# Substitutions in a minibinder against thiamine-binding protein

The target is thiamine-binding protein from the TACK group.

Target sequence: MIVAQIAVVPIGTSSTSISSFVAEAIKALRRLGDVKYSLTPMGTVLEASDLDSLLRAVKACHESLFKAGAKRVYTLLLIDDRRDVERGMQDKVRSVEGKLDKQG

Starting binder: SSPAEELREEAEEILEEARRSGDPIEIQVAEYMAGLYALLVARGLASEVSASDLRDSYEEVARVEREQ

Co-folded model of the target and the binder:
């Protein structure tokens, strides 16, 4: 399970016809359909089953701004790729077997 | 006033309008745009967008979300 935060911003634009770039990225995510998205104060949150589907969504967002006429795009991507389900179980087992965890 | 201050003021005004409306879509999009503005300022990019661009983007994103 991958959760990511993406922001795409056109740089150096002053035209009102370009002010809709963020909306174009959201439309691109809807058309692609590979990932779930949510608009949050931390940016666009993406939920993806794997890295390949996530990166397809990232590329679609980034490219959508160029297709809409941007000449420079600033993209920030933060990825949380959670594959450590057993760490939660190990922490619980370590707490029981070794007394309490390091806080207790 | 600086570009960062102009963007901050516009974002706050949009947020206040959205919260006063009580419309969940308007509030969600206004908070999203405020977060995007904060990112631009933090990265030294406030001069690359205008306050009117921020407002126009808010309106279009709200329209797109509402069409769902």
């Amino acid at each position: 399970m991958i959760v990511a935060q993406i922001a795409v911003v056109p740089i150096g634009t002053s035209s009102t016809s370009i002010s809709s770039f963020v909306a174009e990225a959201i439309k691109a995510l809807r058309r692609l359909g590979d990932v779930k998205y949510s608009l949050t104060p931390m940016g666009t949150v993406l939920e993806a089953s794997d890295l390949d589907s996530l990166l397809r969504a990232v590329k679609a967002c980034h490219e959508s701004l160029f297709k809409a006429g941007a000449k420079r795009v600033y993209t920030l991507l933060l990825i949380d790729d959670r594959r450590d389900v057993e760490r939660g179980m190990q922490d619980k087992v370590r707490s029981v077997e070794g007394k309490l965890d390091k806080q207790g | 006033s600086s570009p960062a201050e102009e963007l901050r003021e516009e974002a706050e005004e949009i947020l206040e309008e959205a919260r006063r409306s009580g419309d969940p879509i308007e509030i969600q999009v206004a908070e999203y745009m405020a977060g995007l503005y904060a990112l631009l300022v933090a990265r030294g990019l406030a001069s690359e967008v205008s306050a009117s661009d921020l407002r126009d983007s808010y309106e279009e994103v709200a329209r797109v979300e509402r069409e769902q």

All structures and binding outcomes here are computed, and none has been tested by experiment.

## Trial 1: E48I and R63E

The interaction made by the E48I, R63E variant is predicted to lose strength against the starting design, which remains the current lead. Binder loop residue E48 rests against target I11 and hydrogen-bonds to the G12 backbone, while binder R63, in helix 3, has no stable contact. The variant cannot be placed reliably. Isoleucine's inability to make that bond may matter, but neither substitution is isolated.

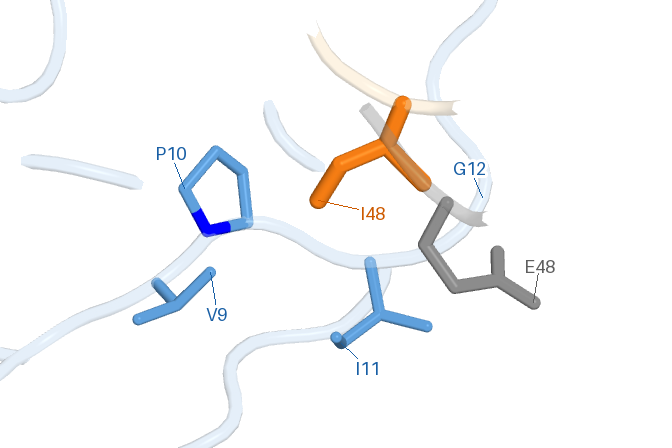
E48I near target I11 and G12, with the old side chain gray, the new one orange and target residues blue. Dashes in these pictures mark polar contacts in a single prediction; a bond that most other predictions lack is treated as absent in the text.

## Trial 2: S57L and V61I

S57L and V61I together seem to diminish predicted affinity sharply. In binder helix 3, S57 hydrogen-bonds to the backbone of target S19, and V61 sits against target V22, A23 and I26. No dependable binding mode emerges, perhaps because the larger side chains crowd the target helix.

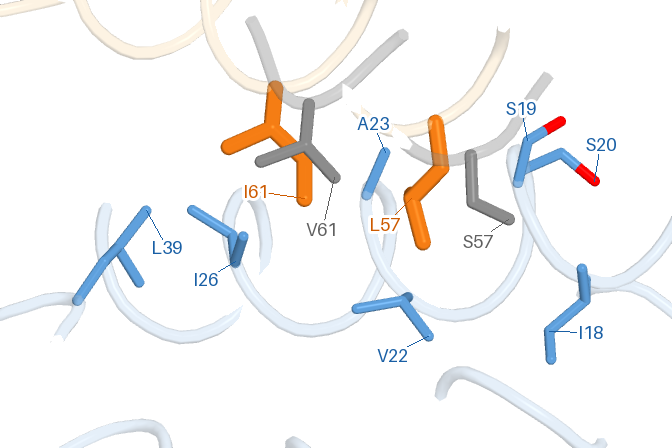
S57L and V61I beside target S19, V22, A23 and I26.

## Trial 3: Q28Y

Where Q28Y is made, the binder's modeled affinity slips. Q28, in binder helix 2, hydrogen-bonds to the backbone of target strand residue L39. With tyrosine the placement is uncertain; a rigid ring probably cannot reproduce the flexible amide's bond.

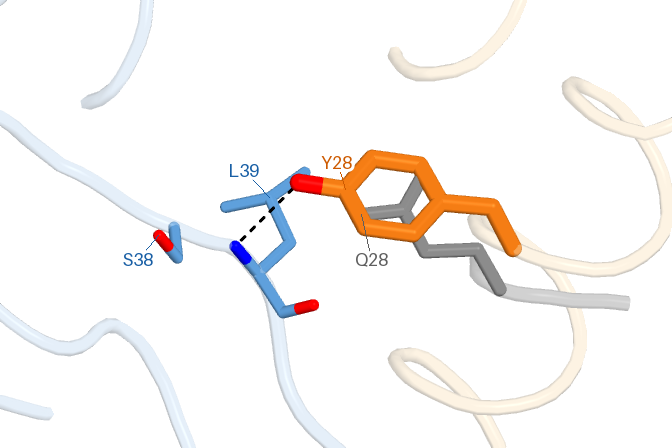
Q28Y beside target S38 and L39.

## Trial 4: Y32I and R43Y

When introduced together, Y32I and R43Y severely impair predicted binding. In binder helix 2, Y32 nestles among target V22, L39, T40, G43 and T44, hydrogen-bonding to T44, while R43 lies against target Y74 and hydrogen-bonds to it. The variant's position is unresolved. Disturbing both polar anchors is a plausible cause.

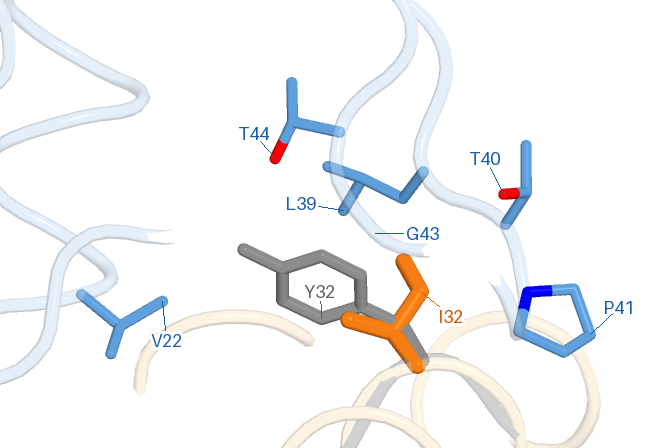
Y32I overlaid on the earlier pose, among target V22, L39 and T44.

## Trial 5: L45E

With L45E, the modeled association seems to deteriorate. Binder loop residue L45 contacts target I11 and Y74, whereas the glutamate variant has no trustworthy pose. A charge is probably costly against these largely nonpolar side chains.

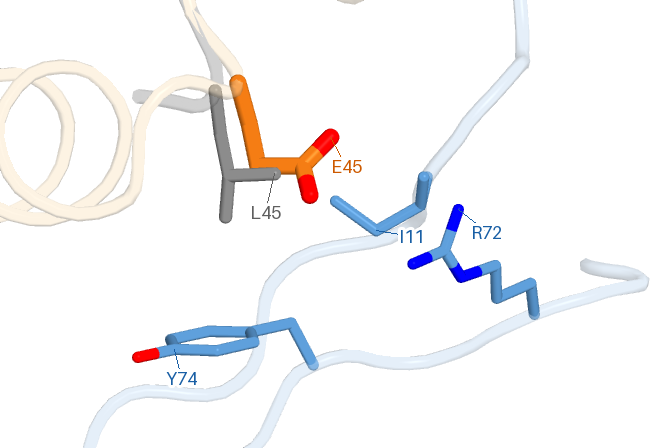
L45E overlaid on the earlier pose, near target I11, R72 and Y74.

## Trial 6: G35Y

G35Y is expected to render the binder less potent at binding the target. G35, in binder helix 2, only grazes target P41, and the tyrosine variant finds no convincing fit. A lightly contacting glycine does not necessarily mark a cavity, and there may be no room for a ring here.

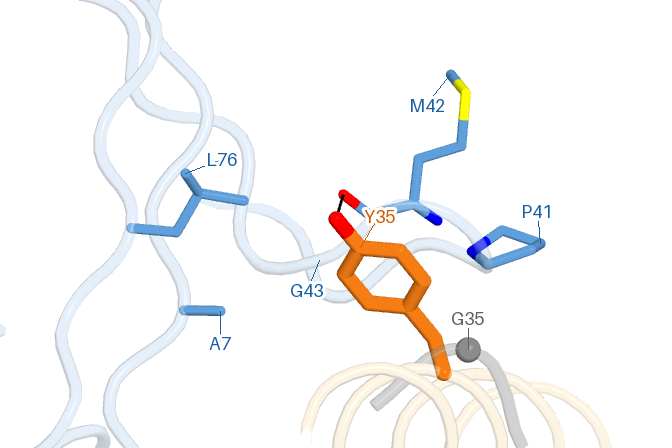
G35Y near target P41, M42 and L76.

## Trial 7: L36F and L39F

The predicted interaction of the L36F, L39F variant gains greatly in strength over the current lead. In binder helix 2, L36 contacts target V9, and F36 adds target F21 and V22. Binder L39 only brushes target A7 and L76, whereas F39 lies against A7, V9, Y74 and L76. The rings appear to cover this hydrophobic surface more fully, outweighing the loss of binder R43's packing against target Y74. Their separate shares are unknown, and both carry forward.

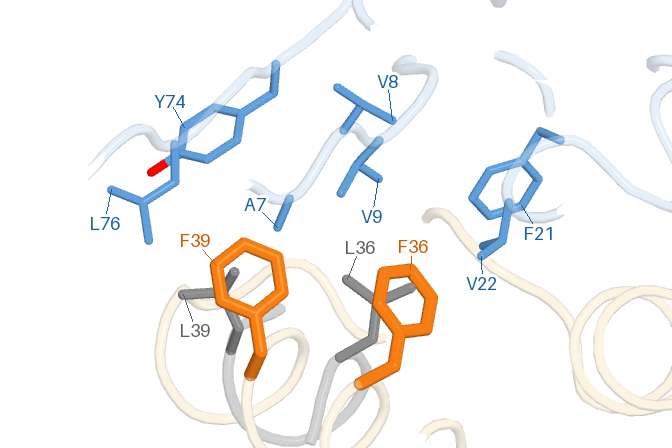
L36F and L39F with target A7, V9, F21, V22, Y74 and L76.

## Trial 8: Y32Q and F39K

Y32Q and F39K seem to diminish computed affinity greatly. The binder gives up the ring that bonds to target T44 and the ring covering target A7, V9, Y74 and L76, and it no longer docks reliably. Flexible polar side chains probably replace this packing poorly.

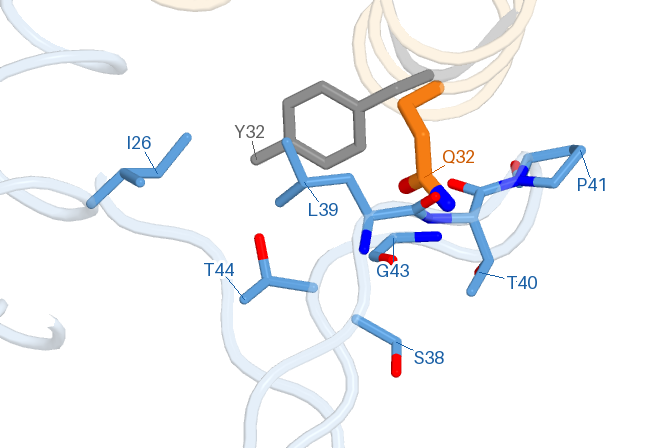
Y32Q overlaid on the earlier pose, near target L39, T40 and T44.

## Trial 9: V49M

Where V49M is made, predicted affinity climbs. Binder loop residue V49 sits against target F21, while M49 merely skims target V22. Elsewhere, binder E67 gains a backbone hydrogen bond to target R30. The local contacts do not explain the improvement. M49 joins the current lead.

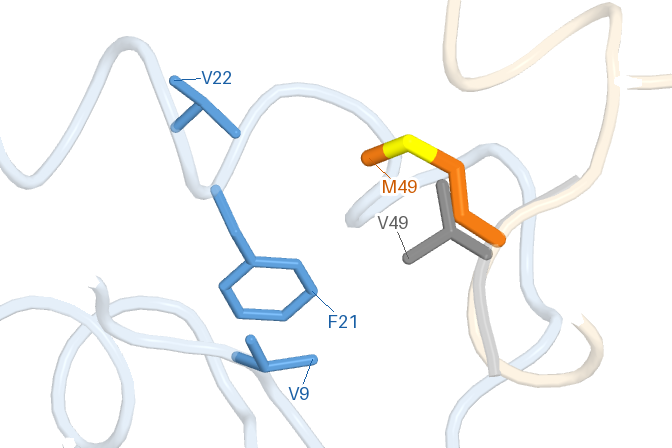
V49M near target V9, F21 and V22.

## Trial 10: R43I

When introduced into the current lead, R43I impairs modeled binding. Isoleucine trades arginine's hydrogen bond to target Y74 for nonpolar contact. Binder Q68 gains contact with target R30, but binder F39 loses target V9 and binder E67 loses its bond to R30. Packing alone appears not to replace the polar interaction.

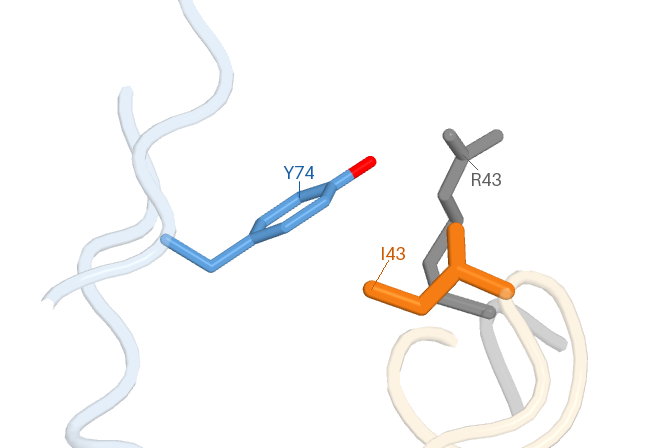
R43I beside target Y74.

## Trial 11: E65D

With E65D, the predicted association deteriorates badly. E65, in binder helix 3, hydrogen-bonds to target Y37 and leans on target Y37 and L39. Aspartate keeps the charge, yet leaves the binding mode uncertain. It is one methylene shorter, which suggests that reach matters here.

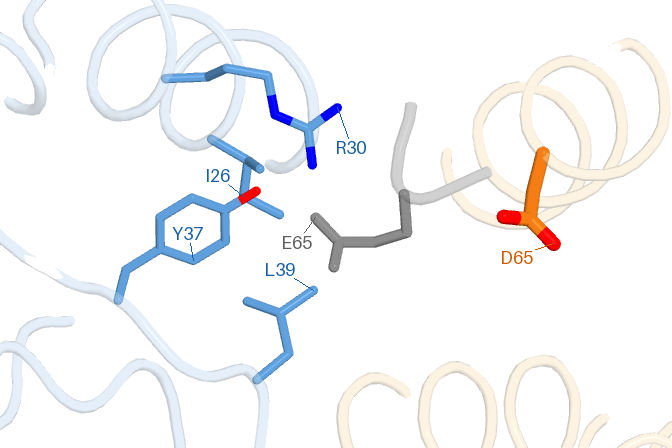
E65D overlaid on the earlier pose, near target R30, Y37 and L39.

## Trial 12: V61R and V64E

V61R and V64E are predicted to render the binder far less potent at binding. In binder helix 3, V61 meets target A23 and I26, while V64 touches target K27 and R30 and makes a backbone hydrogen bond to R30. No credible pose results. Glutamate might suit those basic neighbors, but burying arginine against a nonpolar patch could cost much more.

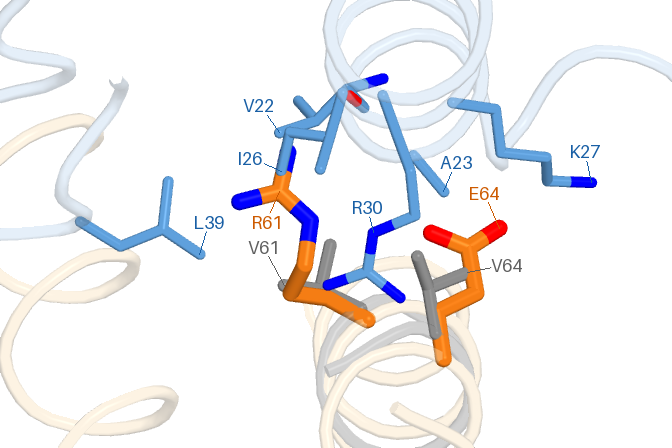
V61R and V64E overlaid on the earlier pose, along target A23, I26, K27 and R30.

## Trial 13: A62V and V64L

The modeled interaction of the A62V, V64L variant gains strength over the current lead. Binder position 62 makes no lasting contact before or after. L64 keeps target K27 and the backbone bond to R30, exchanging packing against R30 for A23 and I26. Binder F36 and M49 both pick up target F21, although F36 loses target V9 and binder E67 loses its bond to R30. Leucine's longer nonpolar reach is a plausible explanation, but V62 may contribute indirectly. Both carry forward.

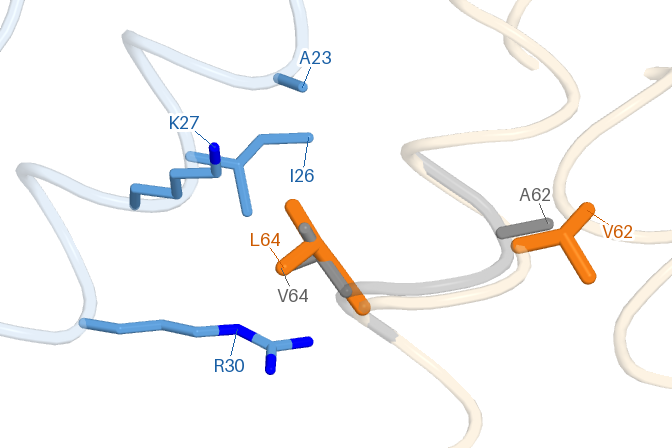
A62V and V64L with target A23, I26, K27 and R30.

## Trial 14: D53T and E65W

D53T and E65W seem to diminish predicted affinity steeply. In binder helix 3, D53 hardly reaches target S19, while E65 bonds to target Y37 and touches target L39. The variant's placement is unreliable. Tryptophan may be too bulky to stand in for glutamate, though an effect of D53T cannot be excluded.

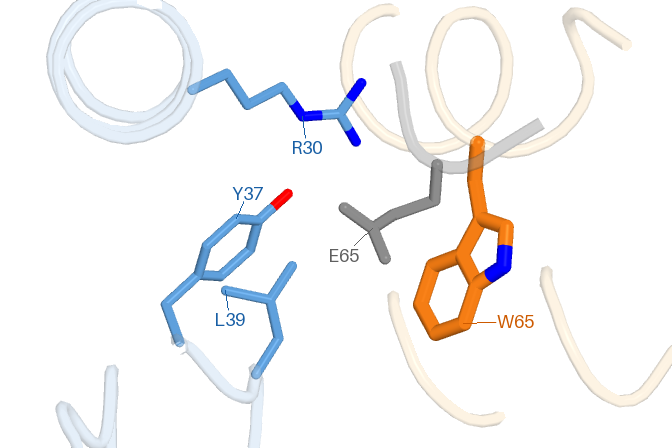
E65W overlaid on the earlier pose, near target R30, Y37 and L39.

## Trial 15: Y32W and R43V

Where Y32W and R43V are made, computed affinity falls sharply. Binder W32 keeps most of tyrosine's contacts, including the hydrogen bond to target T44, and swaps packing against T44 for I26. Binder V43 loses the bond to target Y74 and scarcely meets it. Binder F36 and M49 release target F21, while F36 gains target V9 and binder L45 gains target I11. The lost Y74 bond echoes R43I, but tryptophan's bulk may also shift the interface.

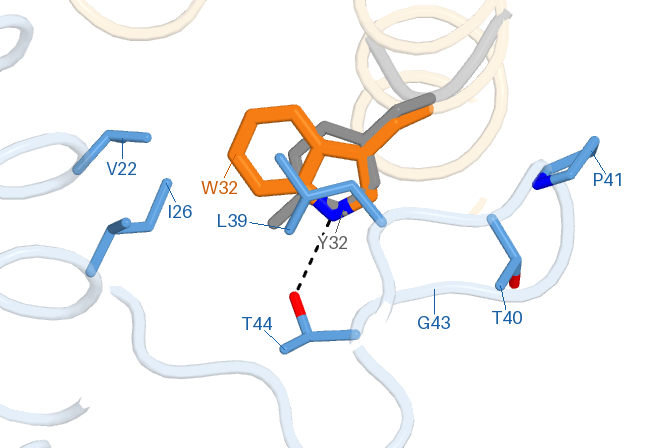
Y32W among target V22, I26, L39 and T44.

## Trial 16: V61T

When introduced into the current lead, V61T impairs predicted binding and is not kept. Valine contacts target A23 and I26, but threonine retains only I26, while binder D56 gains contact with target S19. The two side chains are similar in shape, so the likely cost is a hydroxyl in a nonpolar site.

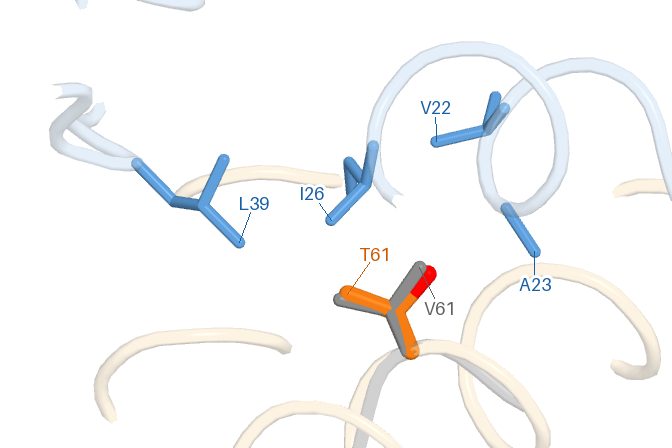
V61T near target V22, A23 and I26.

## The resulting design

The best design comes from trial 13 and carries L36F, L39F, V49M, A62V and V64L. It is predicted to bind far better than the start, with a confidently modeled interface.

Final binder: SSPAEELREEAEEILEEARRSGDPIEIQVAEYMAGFYAFLVARGLASEMSASDLRDSYEEVVRLEREQ

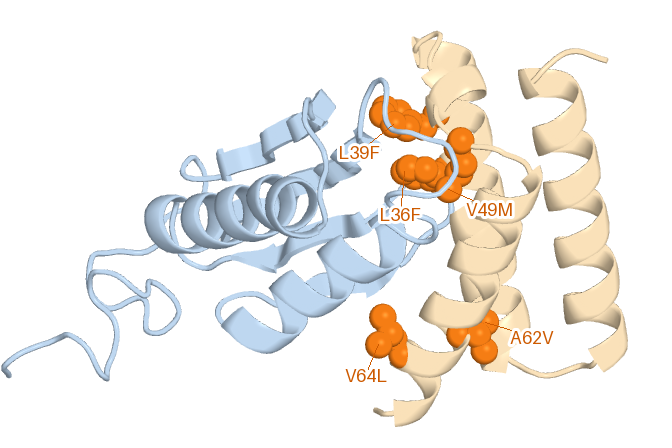
The whole final complex, with the target pale blue, the binder pale orange and side chains that differ from the start as orange spheres.

## What this target wants from a binder

The predictions favor broad hydrophobic coverage. Phenylalanines at binder positions 36 and 39, introduced as a pair, cover target F21 and V22 and the strand residues A7, V9 and L76. Binder V61 and L64, the latter tested alongside V62, fit against target A23 and I26. In the binder loop, leucine is preferred to glutamate at 45, and methionine to valine at 49.

They also favor keeping the polar links: binder Q28 to the backbone of target L39, Y32 to target T44, R43 to target Y74 and E65 to target Y37. Single substitutions support Q28, R43 and E65, while the evidence for binder Y32, E48 and S57 comes only from pairs.

The changes to avoid in the binder are tyrosine at 28 or 35, a negative charge at 45, a polar side chain at 61, a shorter acid at 65, and a nonpolar replacement for arginine at 43.